Scientist: The target is cytochrome C from Helicobacter, possibly just one domain of it: MKYLWILGFVLGSMYLGAREITKKMQDMEYSINVMQKGFFYNDRAQIITGLKQFKQTYGEFKKYNIYDYLNSSQNMEENIVLNTLKRDEENIQALQDALQNNQILKAAEIHAGILHSCTVCHAITRGW

The starting binder is a nanobody of 112 residues: EVQLVESGGGLVQAGGSLRLSCVASGITISDDVMAWYRQPPGNERDWVATIVDDDVYYADSVKGRFTVSRDNAKNTLYLQMNSLEPEDTATYYCWDNDNKIWGQGTLVTVSS

A model of the two together, with the target as the first chain:
Amino acid sequence: MKYLWILGFVLGSMYLGAREITKKMQDMEYSINVMQKGFFYNDRAQIITGLKQFKQTYGEFKKYNIYDYLNSSQNMEENIVLNTLKRDEENIQALQDALQNNQILKAAEIHAGILHSCTVCHAITRGW
Amino acid sequence: EVQLVESGGGLVQAGGSLRLSCVASGITISDDVMAWYRQPPGNERDWVATIVDDDVYYADSVKGRFTVSRDNAKNTLYLQMNSLEPEDTATYYCWDNDNKIWGQGTLVTVSS
């Protein structure tokens, strides 16, 4: 009985934590897709909406400890992940600035760079 | 019923000013991405401005002359239009991007 409760608590915490991270990733992917659709249809309000959503969902994602994504064999790659996260914050600000200045081609290029950054982190944490 | 209602349009001389209002009912717009569009007679609907929280994005043709604000207590979006030119003549529409709702529009005519 005691060990079944301890095991159930651990398993429940693991499932809940994995679902939380997956949800955050899905929310970010959704917001990136909202922005991309805006670029395809020349829809400024849609791009700006997707950027707002991405800022919010990325902010929630950032609250997780980096070691929630890395196992012990990946600790040597910590600097790459942290630098990628810092570059993404810079890219979010640069995207907002480009949109404020009506530099749509620059904004589209920065949007593509965010996709690249997601792929870098996924290649490290999940493999391909 | 959910709707956006624009008002404040009319006839104004070039160089003049107008303030448009967009009152929302049935929804709360305080956290929504809101926008102003305009449709000149016989032309496509053109983007004017978008507001996200306190940040506003303007089309080049209106930057420096138009100002968007909102009053969350009144559930209202505003467009202050200054230094109006005949090219600003259009029906102005309020757009809620989160709910995908257009207003009915208000006509602005700028005479030379």
């Amino acid at each position: 009985m005691k060990y079944l409760w301890i095991l159930g608590f651990v398993l429940g915490s693991m499932y809940l934590g994995a679902r939380e991270i997956t949800k955050k990733m899905q929310d970010m992917e959704y917001s990136i897709n909202v922005m991309q659709k805006g670029f395809f249809y020349n829809d400024r309000a849609q791009i700006i909406t997707g950027l707002k959503q991405f800022k919010q969902t990325y902010g929630e994602f950032k609250k997780y400890n980096i070691y929630d994504y890395l196992n012990s064999s990946q600790n040597m790659e910590e600097n790459i992940v942290l630098n990628t996260l810092k570059r993404d914050e810079e890219n979010i600000q640069a995207l907002q600035d480009a949109l404020q200045n009506n530099q749509i081609l620059k904004a589209a290029e920065i949007h593509a760079g965010i996709l690249h950054s997601c792929t870098v982190c996924h290649a490290i944490t999940r493999g391909w | 019923e959910v709707q956006l209602v624009e008002s404040g349009g009319g006839l104004v001389q070039a160089g003049g000013s107008l303030r448009l209002s967009c009152v929302a009912s049935g929804i709360t717009i305080s956290d929504d991405v809101m926008a102003w569009y305009r449709q000149p007679p016989g032309n496509e609907r053109d983007w004017v401005a978008t507001i996200v929280d306190d940040d506003v994005y303007y089309a080049d043709s209106v930057k420096g002359r138009f100002t968007v604000s909102r009053d969350n207590a009144k559930n209202t979006l505003y467009l202050q239009m200054n230094s109006l030119e005949p090219e600003d003549t259009a029906t102005y529409y309020c757009w809620d991007n989160d709910n995908k709702i257009w207003g009915q529009g208000t006509l602005v005519t700028v005479s030379s």

Where do the two meet?

Colleague: On a mostly helical surface of the target. One stretch runs from Asp43 to Lys55 and includes Arg44, Ala45, Ile48, Thr49 and Lys52. The other runs from Gln96 to Asn102. The nanobody approaches with CDR2, helped by CDR1, CDR3 and some framework residues. Numbering is sequential along each chain, with no antibody scheme. However believable they look, the structures and binding effects here are all computed, not measured.

Scientist: What does A59H, in the binder's CDR2, do to the starting design?

Colleague: It comes out behind in the prediction. Ala59 only grazes the target's Asn102, and with histidine the complex has no reliable modelled arrangement. There may be too little room for a ring, but that is an inference. The starting design remains the current lead.

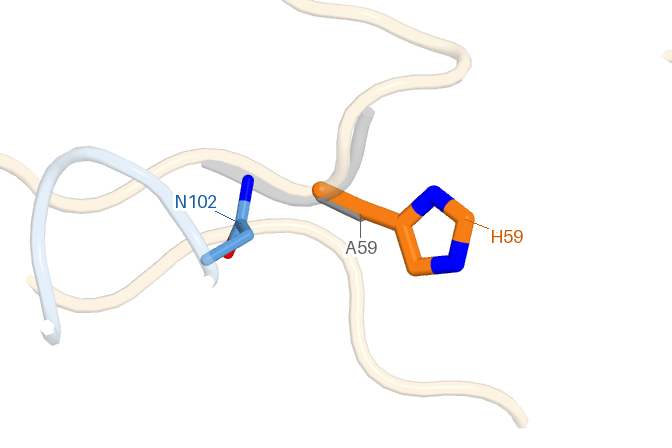
A59H beside the target's Asn102, with the old side chain in gray, the new one in orange and target residues in blue. Here and below, any dashes link polar atoms that lie close in one sampled model; the text goes by what most predictions agree on, which may be fewer bonds.

Scientist: And V33R, in CDR1?

Colleague: The prediction puts that mutant behind too. The binder's Val33 rests against the target's Thr49, and with arginine the binder cannot be placed with confidence. A long, positive side chain may fit poorly in a snug spot near the target's Lys52.

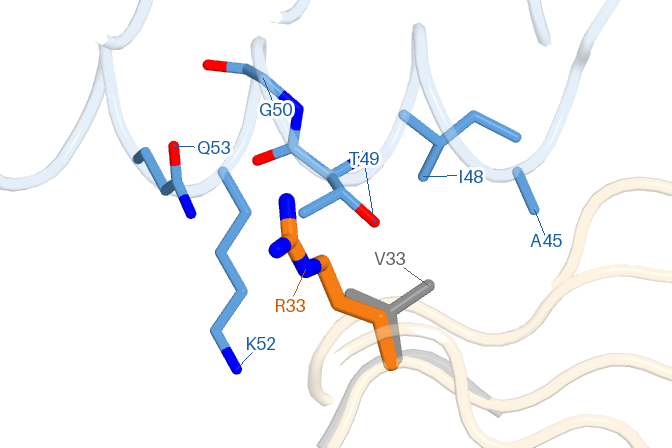
V33R laid onto the earlier design's pose, with target residues including Ala45, Ile48, Thr49 and Lys52.

Scientist: What about D55H, in CDR2?

Colleague: It falls behind the current lead in the prediction. The binder's Asp55 hydrogen-bonds to the target's Gln96. The histidine mutant yields no trustworthy structure, so I can't tell whether the trouble is losing that bond or accommodating the ring.

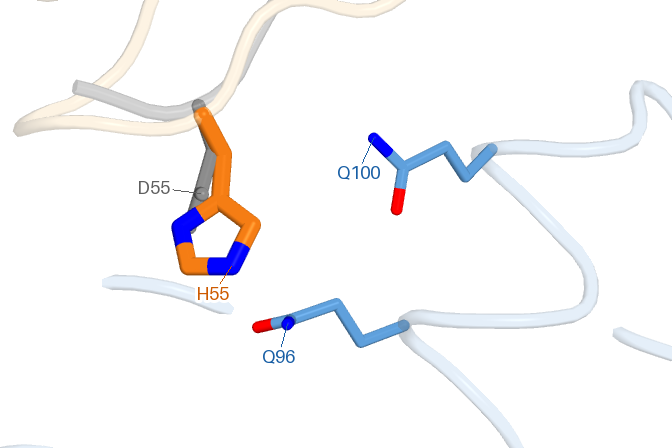
D55H with the target's Gln96 and Gln100.

Scientist: How does T50I, also in CDR2, fare?

Colleague: It comes out far ahead in the prediction and becomes the current lead. The binder's Thr50 touches only the target's Ile48, whereas isoleucine reaches Arg44, Ala45 and Ile48. The framework's Trp47 also picks up a contact with the target's Asn102. Isoleucine keeps threonine's branched shape but trades the hydroxyl for more hydrocarbon. That probably suits a patch made of alanine, isoleucine and the nonpolar stem of an arginine.

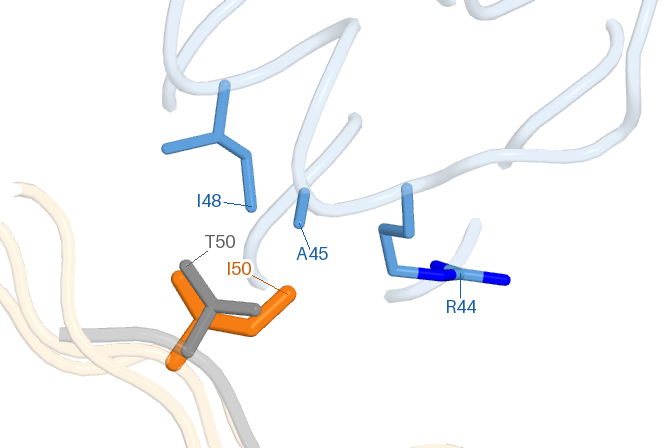
T50I with the target's Arg44, Ala45 and Ile48.

Scientist: With Ile50 in place, what happens with Y57K?

Colleague: That mutant lands far behind in the prediction. Tyr57, in CDR2, lies against the target's Ile48, Leu99 and Gln100, spanning both stretches of the site. Lysine leaves the binding geometry uncertain. A thin, charged chain is presumably a poor substitute for a broad ring on that largely nonpolar surface.

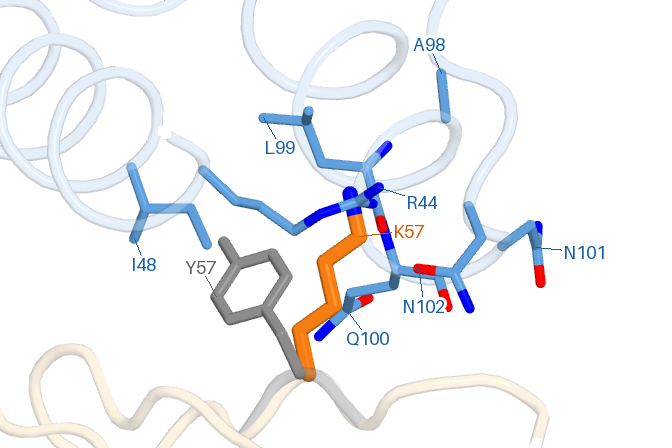
Y57K laid onto the earlier design's pose, with target residues including Arg44, Ile48, Leu99 and Gln100.

Scientist: And D31Q, in CDR1?

Colleague: It comes out about level in the prediction, so the current lead stays. The binder's Asp31 hydrogen-bonds to the target's Lys52 through its backbone, and glutamine does the same. A bond made by the main chain can survive a change of side chain.

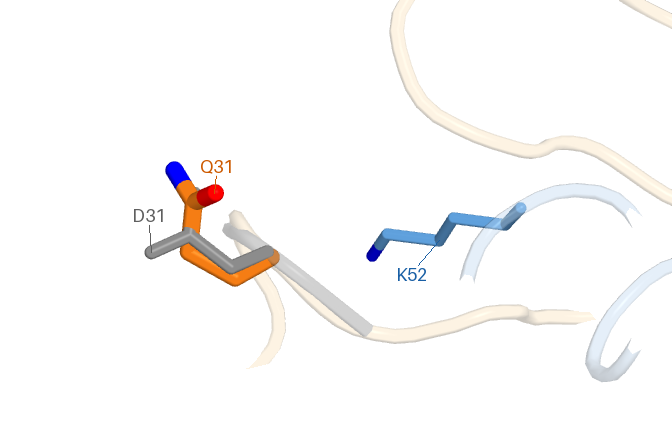
D31Q with the target's Lys52.

Scientist: What does V33N do?

Colleague: The prediction leaves it far behind. Where valine simply leans on the target's Thr49, asparagine hydrogen-bonds to Thr49 and Lys52. The binder's Asp53 also settles against Lys52 and forms a salt bridge, one seen in the starting design but not in the current lead. However, the binder's Asp31 loses its backbone bond to Lys52, and its Asn97 loses contact with the target's Ala45. Polar groups must give up water to bond at an interface, so the new bonds may not repay the loss of a nonpolar fit.

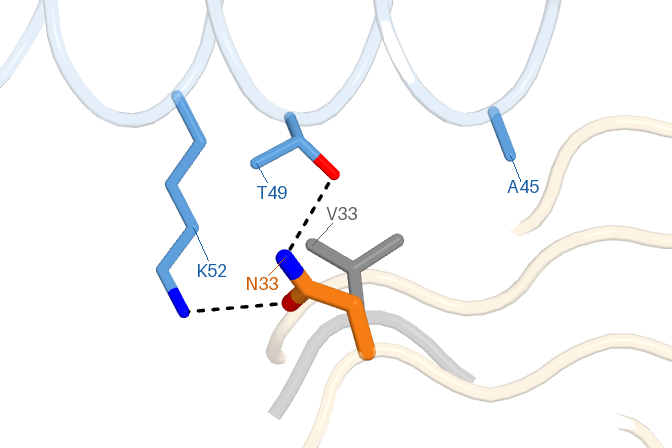
V33N with the target's Ala45, Thr49 and Lys52.

Scientist: How about Y57M?

Colleague: It trails by a wide margin in the prediction, although methionine touches the same target residues as tyrosine: Ile48, Leu99 and Gln100. Elsewhere, the binder's Asp53 gains the salt bridge to Lys52, and its Val56 gains a backbone hydrogen bond to Gln100. In the framework, Asp60 no longer nestles against the target's Asn102, and Lys63 loses its bond to the Gln100 backbone. I infer that a rigid, flat ring steadies this region in a way a flexible chain can't, even a nonpolar one.

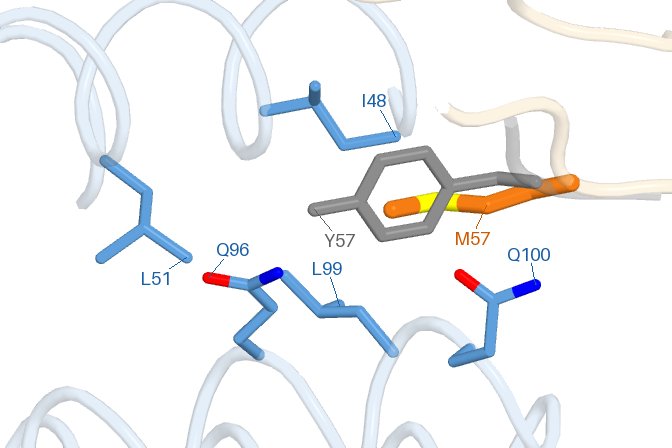
Y57M with the target's Ile48, Leu51, Gln96, Leu99 and Gln100.

Scientist: And D32L, in CDR1?

Colleague: The prediction is essentially a tie, and the mutation isn't carried forward. Aspartate and leucine both just skim the target's Lys52. Such different side chains behaving alike suggests that this position contributes little.

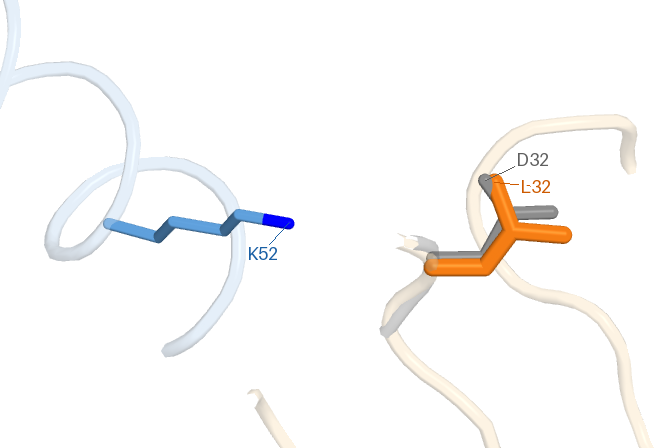
D32L with the target's Lys52.

Scientist: What comes of V33F?

Colleague: It comes out far behind in the prediction. Valine's contact with the target's Thr49 gives way to a complex with no dependable arrangement. Phenylalanine is nonpolar, so that property alone isn't enough. Taken with arginine and asparagine, it suggests that the binder's position 33 needs to be both compact and nonpolar.

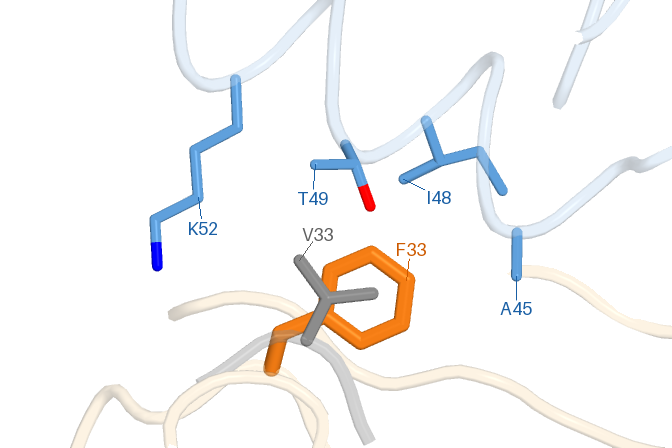
V33F with the target's Ala45, Ile48, Thr49 and Lys52.

Scientist: What about N97D, in CDR3?

Colleague: This mutant comes out ahead in the prediction and takes over as the current lead. Like asparagine, aspartate sits against the target's Ala45 and hydrogen-bonds to Thr49. It also brings a negative charge near the target's Asp43, which would normally be unfavorable, and the binder's Val52 loses contact with the target's Ile48. A charged acceptor might bond more strongly to Thr49, but the contacts don't explain the gain.

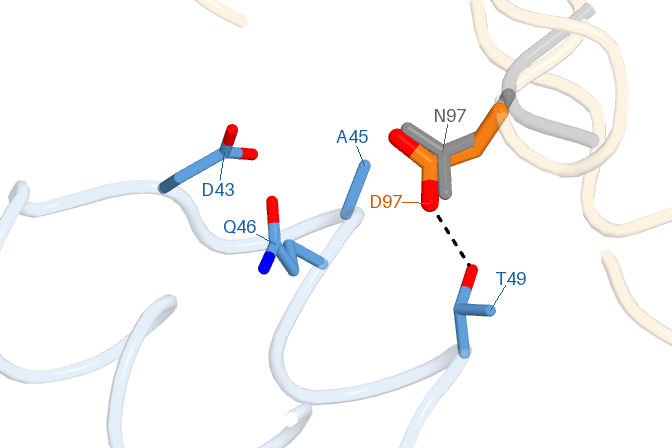
N97D with the target's Asp43, Ala45, Gln46 and Thr49.

Scientist: On top of Ile50 and Asp97, what does V52A do?

Colleague: It moves ahead in the prediction, making it the new current lead. Val52, in CDR2, presses against the target's Lys52, while alanine only brushes that lysine and Ile48. The gains appear next door. The binder's Asp53 now lies against Lys52 and forms the salt bridge, and its Asp55 forms another with the target's Lys55. The smaller side chain may let the loop bring its acidic residues up to both lysines.

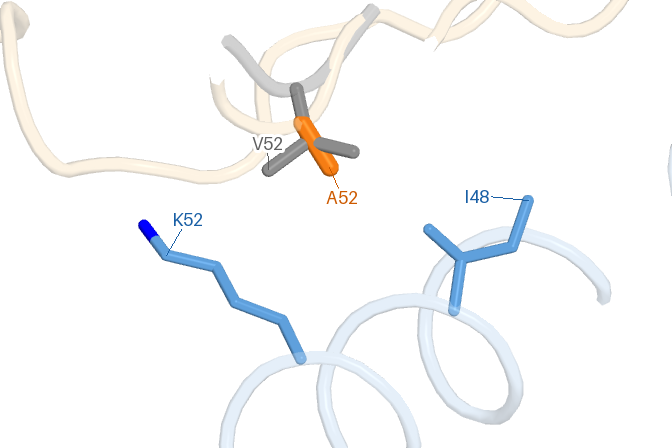
V52A with the target's Ile48 and Lys52.

Scientist: And D31N?

Colleague: It makes no real difference to the prediction, and the current lead stands. Asparagine keeps the backbone hydrogen bond to the target's Lys52, as glutamine does. The negative charge at the binder's position 31 appears dispensable.

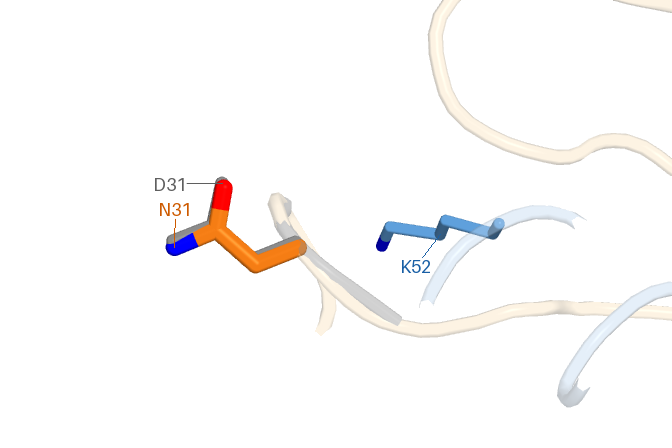
D31N with the target's Lys52.

Scientist: How does Y57R fare?

Colleague: It ends up far behind in the prediction. In the current lead, Tyr57 covers the target's Ile48, Gln96, Leu99 and Gln100, and with arginine no convincing complex emerges. Arginine has a flat tip, but that tip is charged and sits on a flexible stem. Like lysine and methionine, it lacks the aromatic ring this spot seems to need.

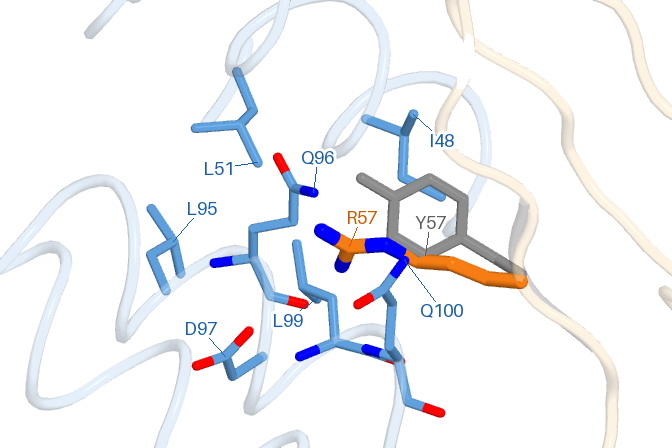
Y57R laid onto the earlier design's pose, with target residues including Ile48, Gln96, Leu99 and Gln100.

Scientist: What happens with D55E?

Colleague: It runs about even with the current lead in the prediction and isn't kept. The binder's Asp55 has a salt bridge to the target's Lys55, and it both touches and hydrogen-bonds to Gln96. The longer glutamate keeps the Gln96 contacts and adds a bond to Gln100, but gives up the salt bridge. The binder's Tyr57 also loses touch with Gln96. These changes seem to cancel.

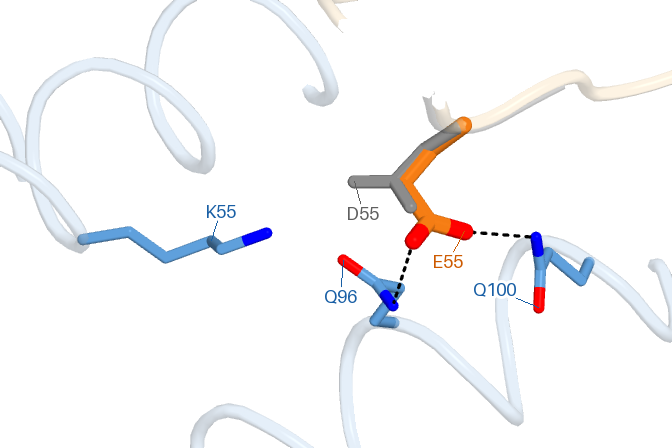
D55E with the target's Lys55, Gln96 and Gln100.

Scientist: And D55I?

Colleague: It also comes out roughly level in the prediction, leaving the current lead unchanged. Isoleucine rests against the target's Gln96 and Gln100 with no salt bridge or hydrogen bond, and the binder's Tyr57 again loses Gln96. So the charge at position 55 looks replaceable, and the Lys55 salt bridge may not be the reason V52A helps. Histidine's setback could reflect its ring shape, though that mutation is made in the starting design, so the comparison is loose.

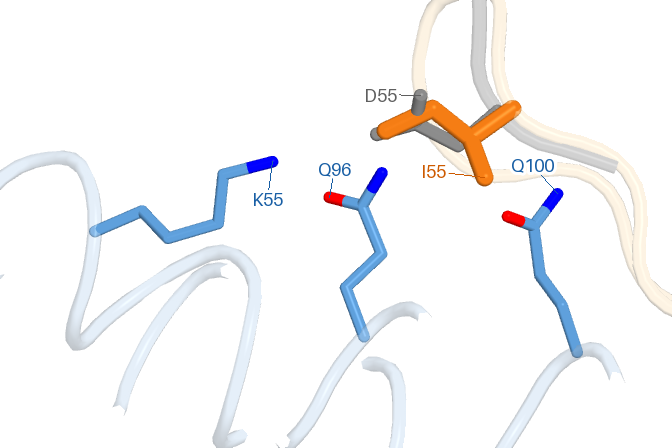
D55I with the target's Lys55, Gln96 and Gln100.

Scientist: Which design is best overall?

Colleague: The one carrying T50I, V52A and N97D. It comes out far ahead of the start in the prediction, with a confidently modelled interface. Its sequence is: EVQLVESGGGLVQAGGSLRLSCVASGITISDDVMAWYRQPPGNERDWVAIIADDDVYYADSVKGRFTVSRDNAKNTLYLQMNSLEPEDTATYYCWDDDNKIWGQGTLVTVSS

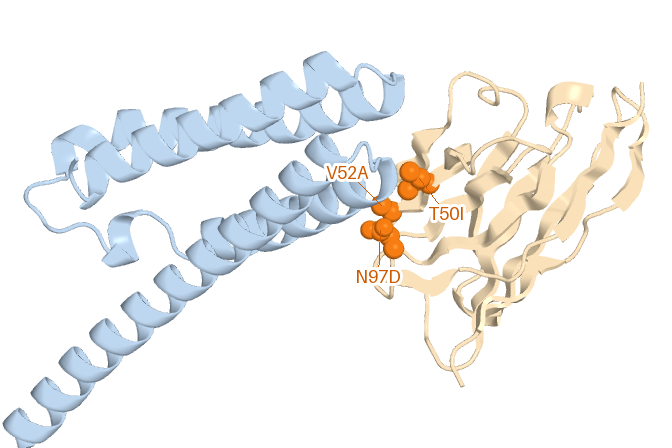
The whole final complex, with the target in pale blue, the binder in pale orange and the side chains that differ from the start as orange spheres.

Scientist: So what does this target want from a binder?

Colleague: The predictions favor a well-fitted, largely nonpolar center. On the binder, that means isoleucine at position 50 against the target's Arg44, Ala45 and Ile48, tyrosine at 57 across Ile48, Gln96, Leu99 and Gln100, and a compact valine at 33 against Thr49. They also favor a small alanine at 52, beside the Asp53 that pairs with the target's Lys52, and aspartate at 97, bonded to Thr49. The binder's Trp47, Tyr58, Asp60 and Lys63 make modelled contacts around the target's Gln100 and Asn102, but no mutant tests their importance.

Binder positions 31 and 32 tolerate the substitutions tried, and 55 accepts glutamate or isoleucine. The predictions argue against bulky or polar side chains at 33, flexible replacements for the ring at 57, and histidine at 59 or, in the starting design at least, at 55. They favor shape and fit at the center over simply adding hydrogen bonds.